The starting design was a 67-residue helical minibinder lying against a mostly loop-built surface of its target, the dimethylamine monooxygenase subunit DmmA-like C-terminal domain-containing protein from Pseudomonas.

Target sequence: MANSTASPHAPFKSVPYYPPMAINPDAQCHLVISDGSDLPRTQALVSRLVQTRQVDCLVLGAADSPSLQSLQQVLEQRFARLHVGVQLHVLGSEAFIWAIHAQAITHGLSNDEISLCAPTETVQRLVYCVHCSSVHSHPLADAVKCPACAVALEVRGHFSRRLGAYLGVCLNADAPYSELPA

Starting binder: NKTFLEKIEEFAKKQGGGNEIIREAIKLLKKLPKEDVEFLDKIDVDELTSKELAKIRKYLEKKLKEQ

Folding the sequences together gives this model.
Amino acid sequence: MANSTASPHAPFKSVPYYPPMAINPDAQCHLVISDGSDLPRTQALVSRLVQTRQVDCLVLGAADSPSLQSLQQVLEQRFARLHVGVQLHVLGSEAFIWAIHAQAITHGLSNDEISLCAPTETVQRLVYCVHCSSVHSHPLADAVKCPACAVALEVRGHFSRRLGAYLGVCLNADAPYSELPA
Amino acid sequence: NKTFLEKIEEFAKKQGGGNEIIREAIKLLKKLPKEDVEFLDKIDVDELTSKELAKIRKYLEKKLKEQ
Repeated sequence: MANSTASPHAPFKSVPYYPPMAINPDAQCHLVISDGSDLPRTQALVSRLVQTRQVDCLVLGAADSPSLQSLQQVLEQRFARLHVGVQLHVLGSEAFIWAIHAQAITHGLSNDEISLCAPTETVQRLVYCVHCSSVHSHPLADAVKCPACAVALEVRGHFSRRLGAYLGVCLNADAPYSELPA
Repeated sequence: NKTFLEKIEEFAKKQGGGNEIIREAIKLLKKLPKEDVEFLDKIDVDELTSKELAKIRKYLEKKLKEQ
């Protein structure tokens, strides 16, 4: 009993590490983006940051729940205006924080300008389709259908930090468009 | 009259030494001859976006490889 809560196996190198949040007091401004799943932690962060020069906060609720396309449309102009010296903070589910990370990278932010807070409960995950290279959010299931190319995918349990997603491989190479198992 | 390097170094000082992307840009600028980077001297660093700096960094990295 003594060690059951203290020692998951240490070397899950494929699992993202989320360091304790460090606030850079010298950042020119802060942008906080949340999916609304942990408003107390979001409010606590904003309260700490408001002692800096400028903090903007965006809470993207259930109506703004992420497809990657929806996030790109909502965030396009906001990210295009980010000046050097910004610090981006992202709070939410695993799929949300990595979708925002992908958008920020597309707009020229570096990894040290992006702070991903340890994610809340995960009910969806990002899956990279090896067939068409698209990334989409999916419910937790071992097999999913790619919304872009319709290939049936087996979702591997390994998270790729390079892709920002779990790998989806062709479930049945002989019948790639077959129905998902029940 | 200030070079882009001088301006971005001053910007970094105001920001506690700058973040990694700014420090990397400074490092690259110091390794390149003046003629390769002087066209950047007209840039207003206070209005520089993250996307613009990423393009500048790609340019600097390309020029450094060509040396």

Nothing here was measured: the structures are predictions, and the changes in binding come from a computational model's assessment of them.

The binder's L48 and S50 made backbone-to-backbone hydrogen bonds with the target's V84 and L82, and K51 made another with the target's helical H107. Binder residues F11, L48 and L53 gathered around V84, while F11 and Q15 leaned on the target's Q28. Nearby, the binder's N19 hydrogen-bonded to E113, I21 lay against S110 and E113, and E20 sat close to the like-charged D112. Each step below was compared with the parent sequence, meaning the best design up to that point, and every swap was in the binder.

The run began with F11→L, in the first helix, where the phenylalanine had rested against the target's Q28 and V84. The swap was predicted to be neutral, and the parent sequence stayed. Leucine only grazed V84, while the binder's Q15 picked up a hydrogen bond to the V84 backbone. A smaller hydrophobic side chain seemed adequate here, perhaps because the new bond offset the lost packing.

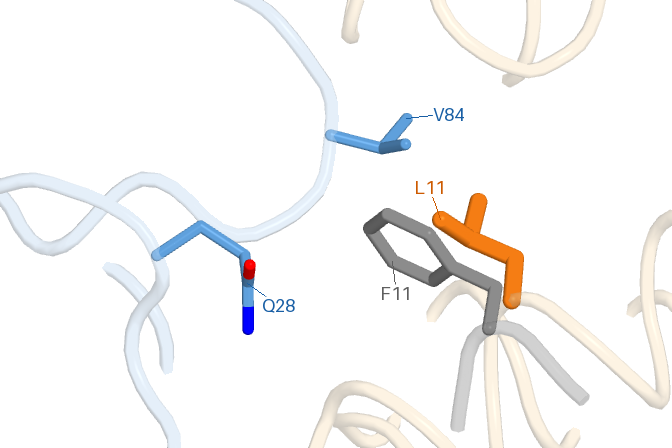
F11→L beside the target's Q28 and V84, with the old side chain in gray, the new one in orange and target residues in blue. Dashes in these pictures mark polar contacts in a single prediction; only those that persist from model to model count as bonds in the text.

K51→E reversed a charge in the fourth helix, at a lysine that lay against the target's H107 and shared a backbone hydrogen bond with it. This was predicted to be strongly deleterious and was dropped. The variant could not be placed reliably on the target. Glutamate has the same backbone to offer, so the side chain was the likely problem. H107 lies near the end of a target helix, where exposed carbonyls may suit a positive neighbour better than a negative one.

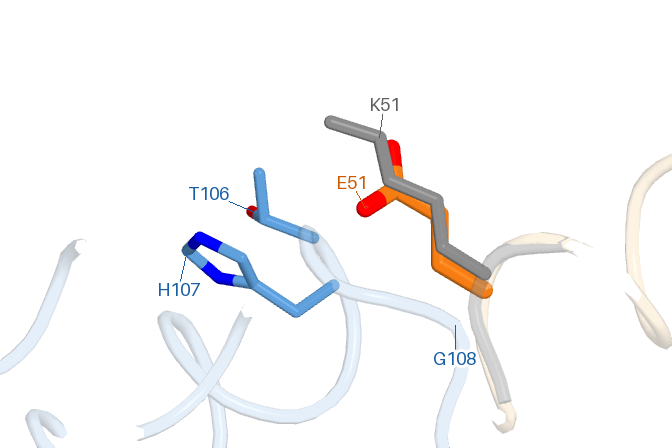
K51→E, with the variant laid onto the earlier design's pose, near the target's T106, H107 and G108.

Further along that helix, A54→M replaced an alanine that just reached the target's G108. The prediction was beneficial, and M54 entered the parent sequence. Methionine made proper contact with G108. Glycine leaves the main chain uncovered, and a long, flexible, nonpolar side chain could plausibly settle over a surface that alanine was too short to cover.

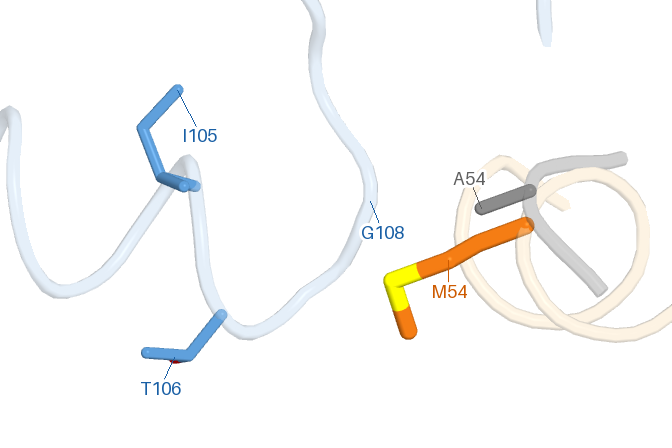
A54→M with the target's I105, T106 and G108.

S50→F changed a serine that touched the target's G108 and bonded through its backbone to L82. It was predicted to be beneficial and was carried forward alongside M54. Phenylalanine kept the backbone bond and nestled among L82, H83, V84, V86, G108, L109 and E113, probably filling a largely hydrophobic hollow between the target's two contact loops.

The neighbourhood shifted as well. The binder's N19 gained hydrogen bonds to S110 and the G108 backbone, and E20 traded a backbone bond with D112 for one with S110, ending the close approach of the two acids. Q15 lost its contact with Q28. Some of the gain may have come from these adjustments.

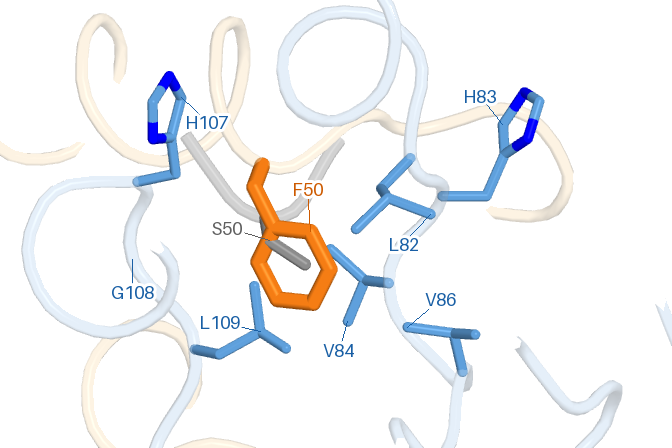
S50→F among the target's L82, H83, V84, V86, H107, G108 and L109.

In the second helix, I22→R put a long, charged side chain in place of an isoleucine that only brushed the target's V84. The model predicted a strongly deleterious effect, so isoleucine stayed. Arginine came within reach of V84 and E113 but engaged neither firmly. The binder's F11 and Q15 gained contacts with G85, while N19 and E20 lost their hydrogen bonds to S110 and E47 lost its backbone bond to H83. Isoleucine may have been supporting the binder's own packing, so that replacing it disturbed contacts on both sides.

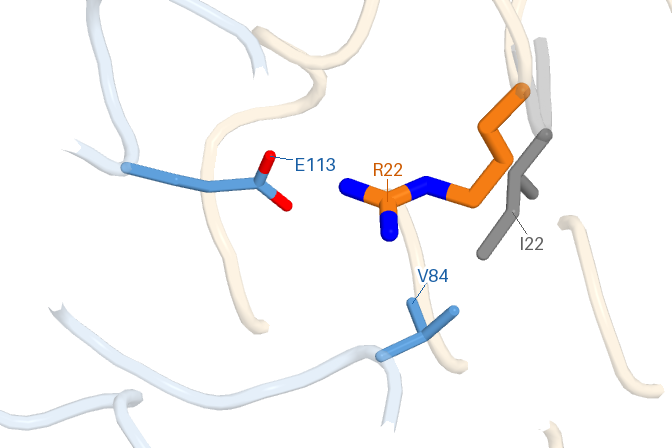
I22→R with the target's V84 and E113.

E35→L altered a loop residue that had no persistent contact with the target. The swap was predicted to be beneficial, and L35 joined F50 and M54 in the parent sequence. Leucine made no lasting contact either. Elsewhere, the binder's Q15 returned to Q28 and moved its hydrogen bond from the backbone of D26 to that of V84, while F11 lost Q28 and N19 lost its bond to S110. These contacts do not clearly explain the gain, which may have been an indirect effect of the binder's shape or overall charge.

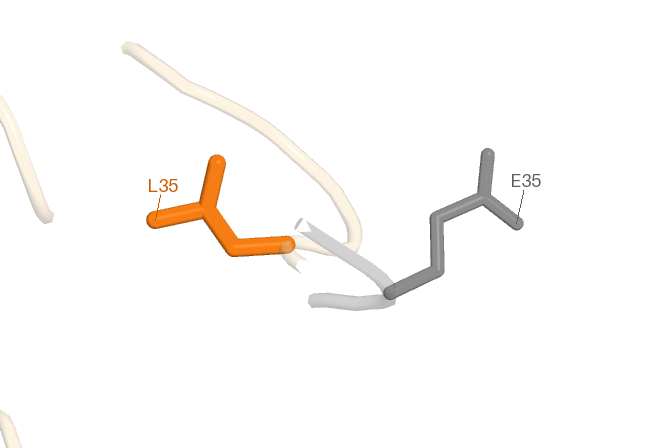
E35→L, with the old binder laid onto the new pose and no target residue close enough to be drawn.

Q15→R then changed that loop glutamine, which lay against the target's Q28 and bonded to the V84 backbone. Neutral was the prediction, and the swap was not kept. Arginine preserved the Q28 contact without the hydrogen bond, and the binder's K51 gained a contact with A80. The bond from position 15 therefore looked dispensable, or at least easily compensated.

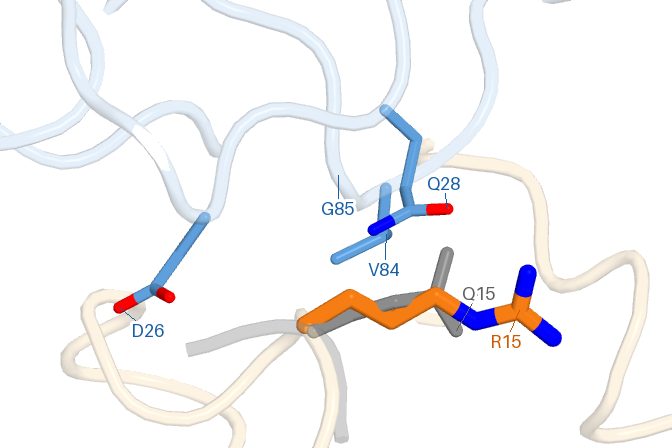
Q15→R near the target's D26, Q28, V84 and G85.

N19→Y replaced a loop asparagine that sat against the target's E113 and hydrogen-bonded to both it and the G108 backbone. This step was predicted to be severely deleterious, leaving the parent sequence unchanged. No trustworthy bound arrangement emerged. A compact amide can donate hydrogen bonds to a carbonyl and a carboxylate at close range, and a bulky ring with a distant hydroxyl probably could not reproduce that geometry.

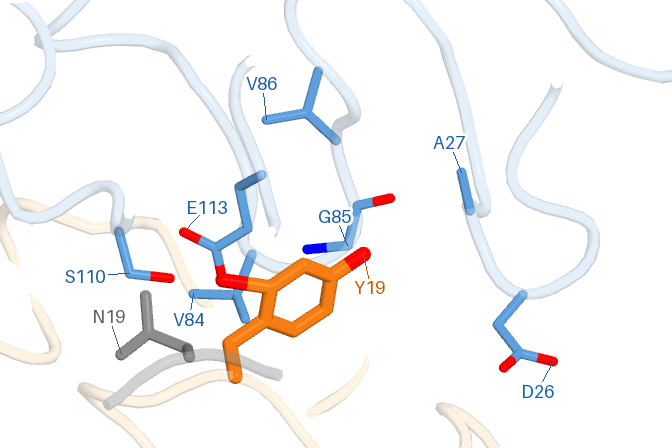
N19→Y with the target's D26, A27, V84, G85, V86, S110 and E113.

With F50→E, an acid took the place of the ring lodged among the target's L82, H83, V84, V86, G108, L109 and E113. The predicted effect was strongly deleterious, and F50 was retained. The model found no convincing way to dock the variant. Serine had been tolerated here, so losing the ring was probably only part of the cost. Glutamate would also have buried a charge among nonpolar groups, next to the like charge of E113.

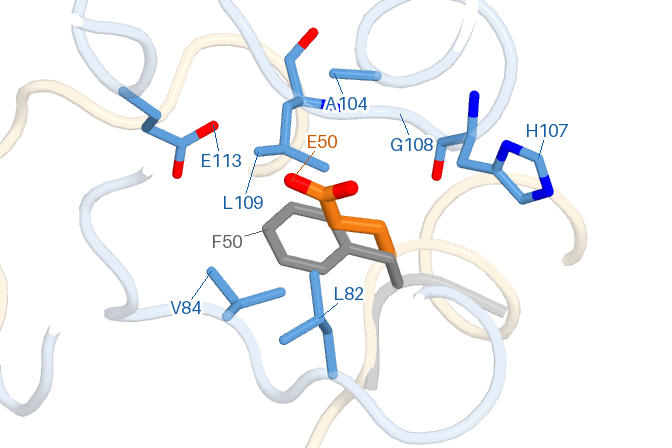
F50→E, with the variant laid onto the earlier design's pose, among the target's L82, V84, A104, H107, G108, L109 and E113.

Q15→T put a short, branched residue in place of the glutamine that bridged the target's Q28 and the V84 backbone. It was predicted to be neutral, and glutamine stayed. Like arginine, threonine kept Q28 and gave up the hydrogen bond. The binder's K14 reached Q28, E47 bonded to H83 and L53 closed on V84, while M54 slipped off G108. With long and short replacements faring alike, position 15 appeared to be a forgiving edge of the interface.

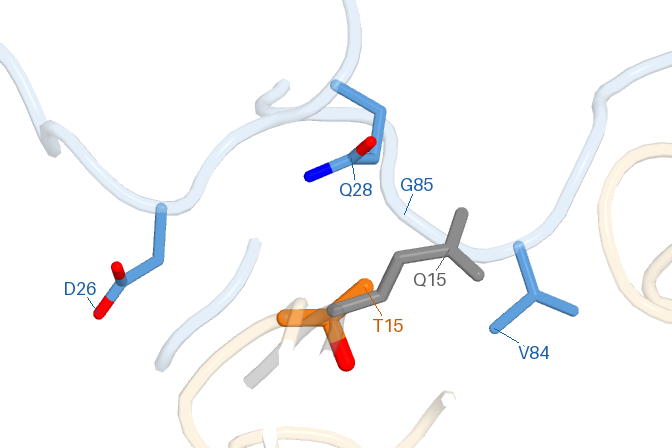
Q15→T near the target's D26, Q28, V84 and G85.

F11→Y added a hydroxyl to the ring that, in this parent sequence, rested on the target's V84. The swap was predicted to be deleterious and was set aside. Tyrosine still touched V84 and now hydrogen-bonded to its backbone, but the binder's Q15 lost its own bond there; N19 regained one to S110. The hydroxyl seemed merely to take over an existing interaction, perhaps at the cost of stripping water from a polar group in a spot that suited phenylalanine and had earlier accepted leucine.

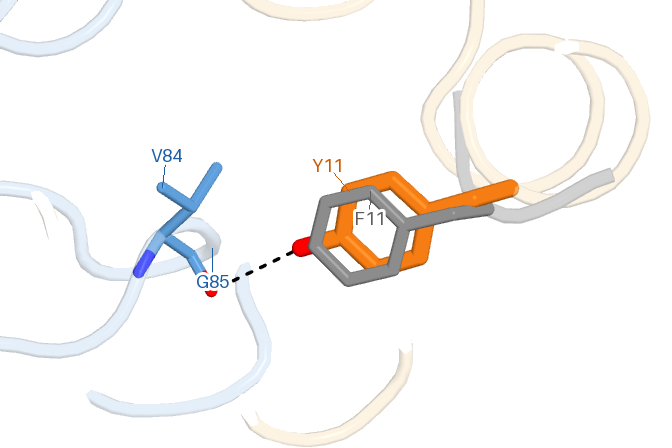
F11→Y beside the target's V84 and G85.

L48→F enlarged the loop leucine that both leaned on the target's V84 and paired with its backbone. This came out as deleterious in the prediction, so leucine remained. Phenylalanine kept both interactions, and the binder's E47 gained a hydrogen bond to H83. The contacts do not account for the loss, though a rigid ring may have fitted less comfortably among the other binder side chains around V84.

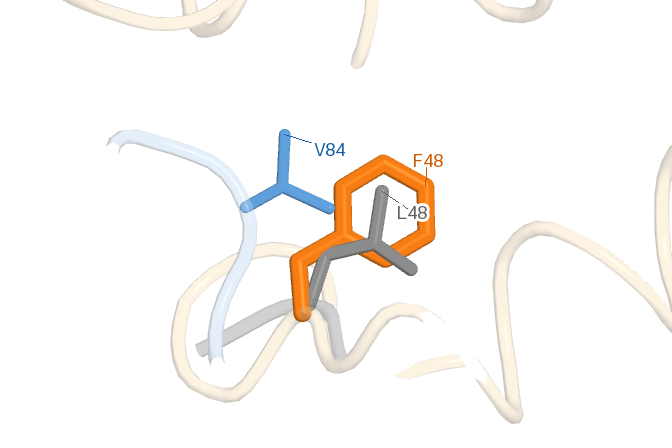
L48→F against the target's V84.

G18→N gave a side chain to a loop glycine that had only skimmed the target's S110 and D112. The effect was predicted to be neutral, and the swap was not adopted. Asparagine lay against D112, and the binder's I22 drew closer to V84. There was evidently room for a small polar group, but contact with that acidic rim seemed to add little.

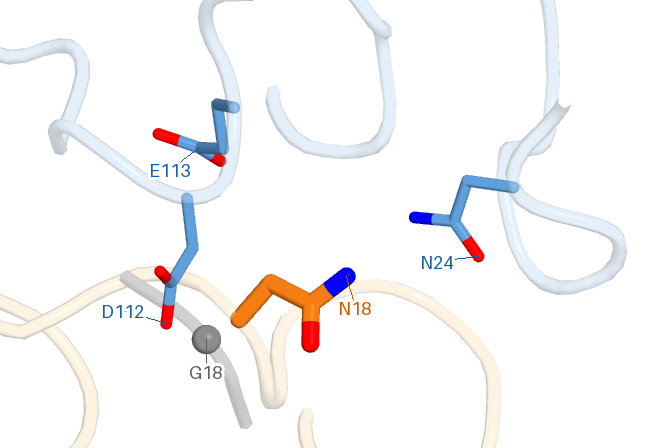
G18→N with the target's N24, D112 and E113.

Next door, N19→D exchanged an amide for a carboxylate at the residue bonded to the target's E113 and G108 backbone. The change was predicted to be strongly deleterious and was discarded. The complex no longer had a dependable modelled orientation. Aspartate is about the size of asparagine, but its side chain cannot donate those hydrogen bonds and would face the negative charge of E113. Taken with tyrosine, this suggested that the position needed both small size and a donor group.

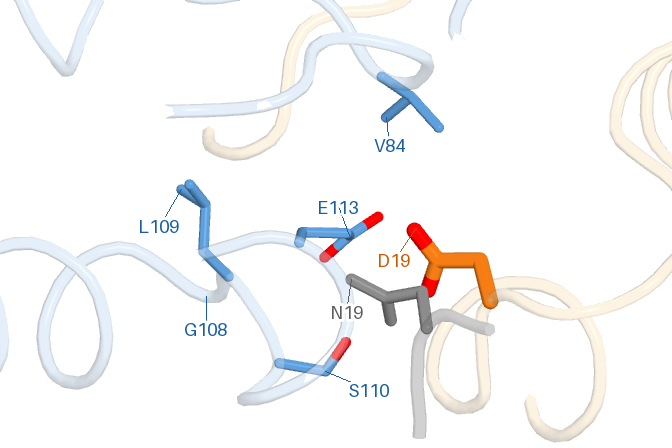
N19→D with the target's V84, G108, L109, S110 and E113.

T49→S removed a methyl group from the threonine that touched the target's H83, in the loop just before the fourth helix. A strongly deleterious effect was predicted, and threonine was kept. The binder's position on the target became uncertain. One lost methyl contact hardly explains so large a change. Since T49 sits between the two residues that pair with the target's L82 and V84 backbone, its branched side chain may have helped hold that segment in shape.

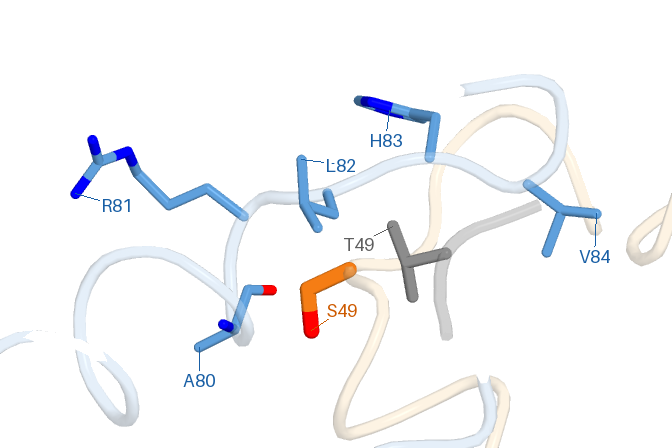
T49→S, with the variant laid onto the earlier design's pose, near the target's A80, R81, L82, H83 and V84.

L53→K introduced a charge in the fourth helix, where leucine lightly touched the target's V84 and G108. For this swap the prediction was severely deleterious, and the parent sequence stood. No credible binding mode was obtained. Leucine lay about a helical turn from F50 and probably helped enclose the hydrophobic patch or the binder's own core, and a lysine would be costly to bury in either.

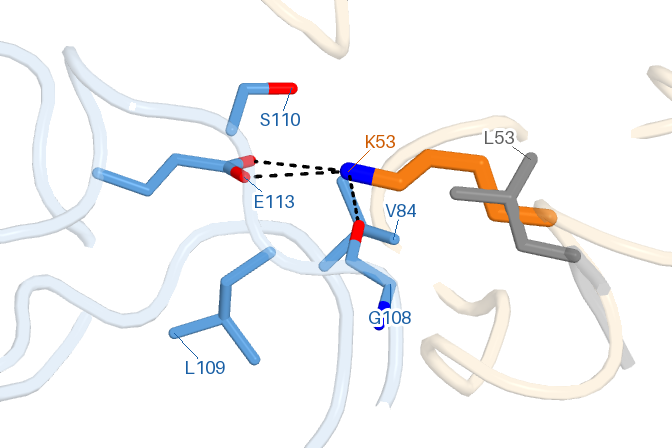
L53→K with the target's V84, G108, L109, S110 and E113.

F11→D replaced the ring resting on the target's V84 with a short acid. It was predicted to be strongly deleterious and was not carried forward. Aspartate had no lasting contact with the target, the binder's Q15 lost both Q28 and its bond to V84, and E20 lost its backbone bond to S110. Across leucine, tyrosine and aspartate, the pattern suggested that position 11 preferred a wholly nonpolar side chain, which may also have kept the following loop in place.

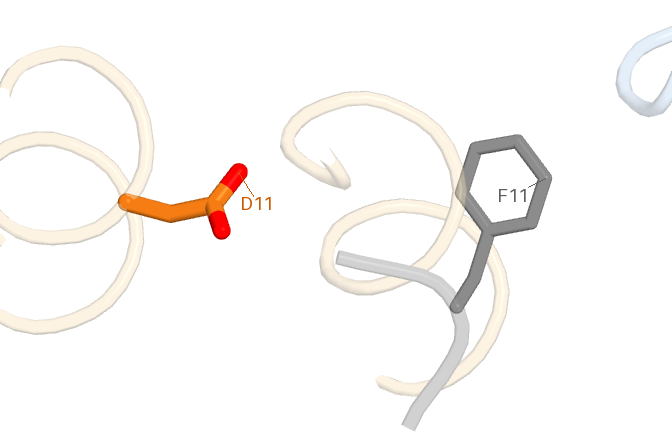
F11→D, with the old binder laid onto the new pose and no target residue close enough to be drawn.

The best design of the run was E35→L + S50→F + A54→M. It was predicted to bind far better than the starting design, with a confidently modelled interface.

Final binder: NKTFLEKIEEFAKKQGGGNEIIREAIKLLKKLPKLDVEFLDKIDVDELTFKELMKIRKYLEKKLKEQ

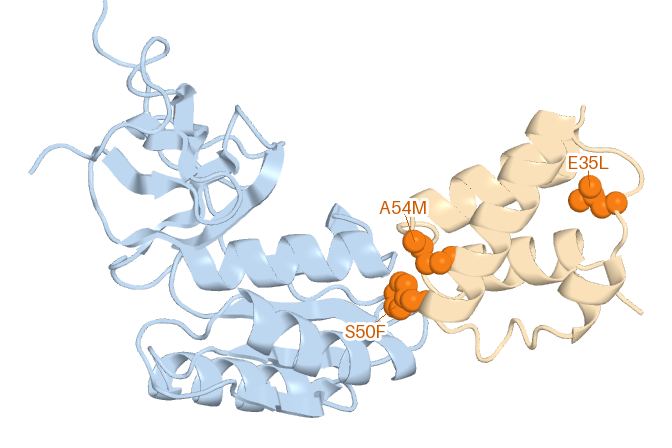
The whole final complex, with the target in pale blue, the binder in pale orange and the side chains that differ from the start as orange spheres.

The predictions favored a binder that filled the hollow between the target's L82–V86 and G108–E113 stretches with a large nonpolar side chain, here F50, and covered H107 and G108 with a flexible one, here M54. They favored backbone pairing from binder positions 48 and 50 to the target's V84 and L82, with threonine between them against H83. Around V84, the preferred binder residues were phenylalanine or leucine at 11, leucine at 48 and 53, and isoleucine at 22. On the polar side, asparagine at 19 suited E113 and the G108 backbone, and lysine was preferred to glutamate at 51. Positions 15 and 18 accepted the polar replacements tried, and leucine at 35 helped for reasons that remained unclear.

The predictions disfavored acids at binder positions 11, 19, 50 and 51, and positive charges at 22 and 53. They also went against aromatic bulk at 19 and 48, an added hydroxyl at 11, and trimming the threonine at 49.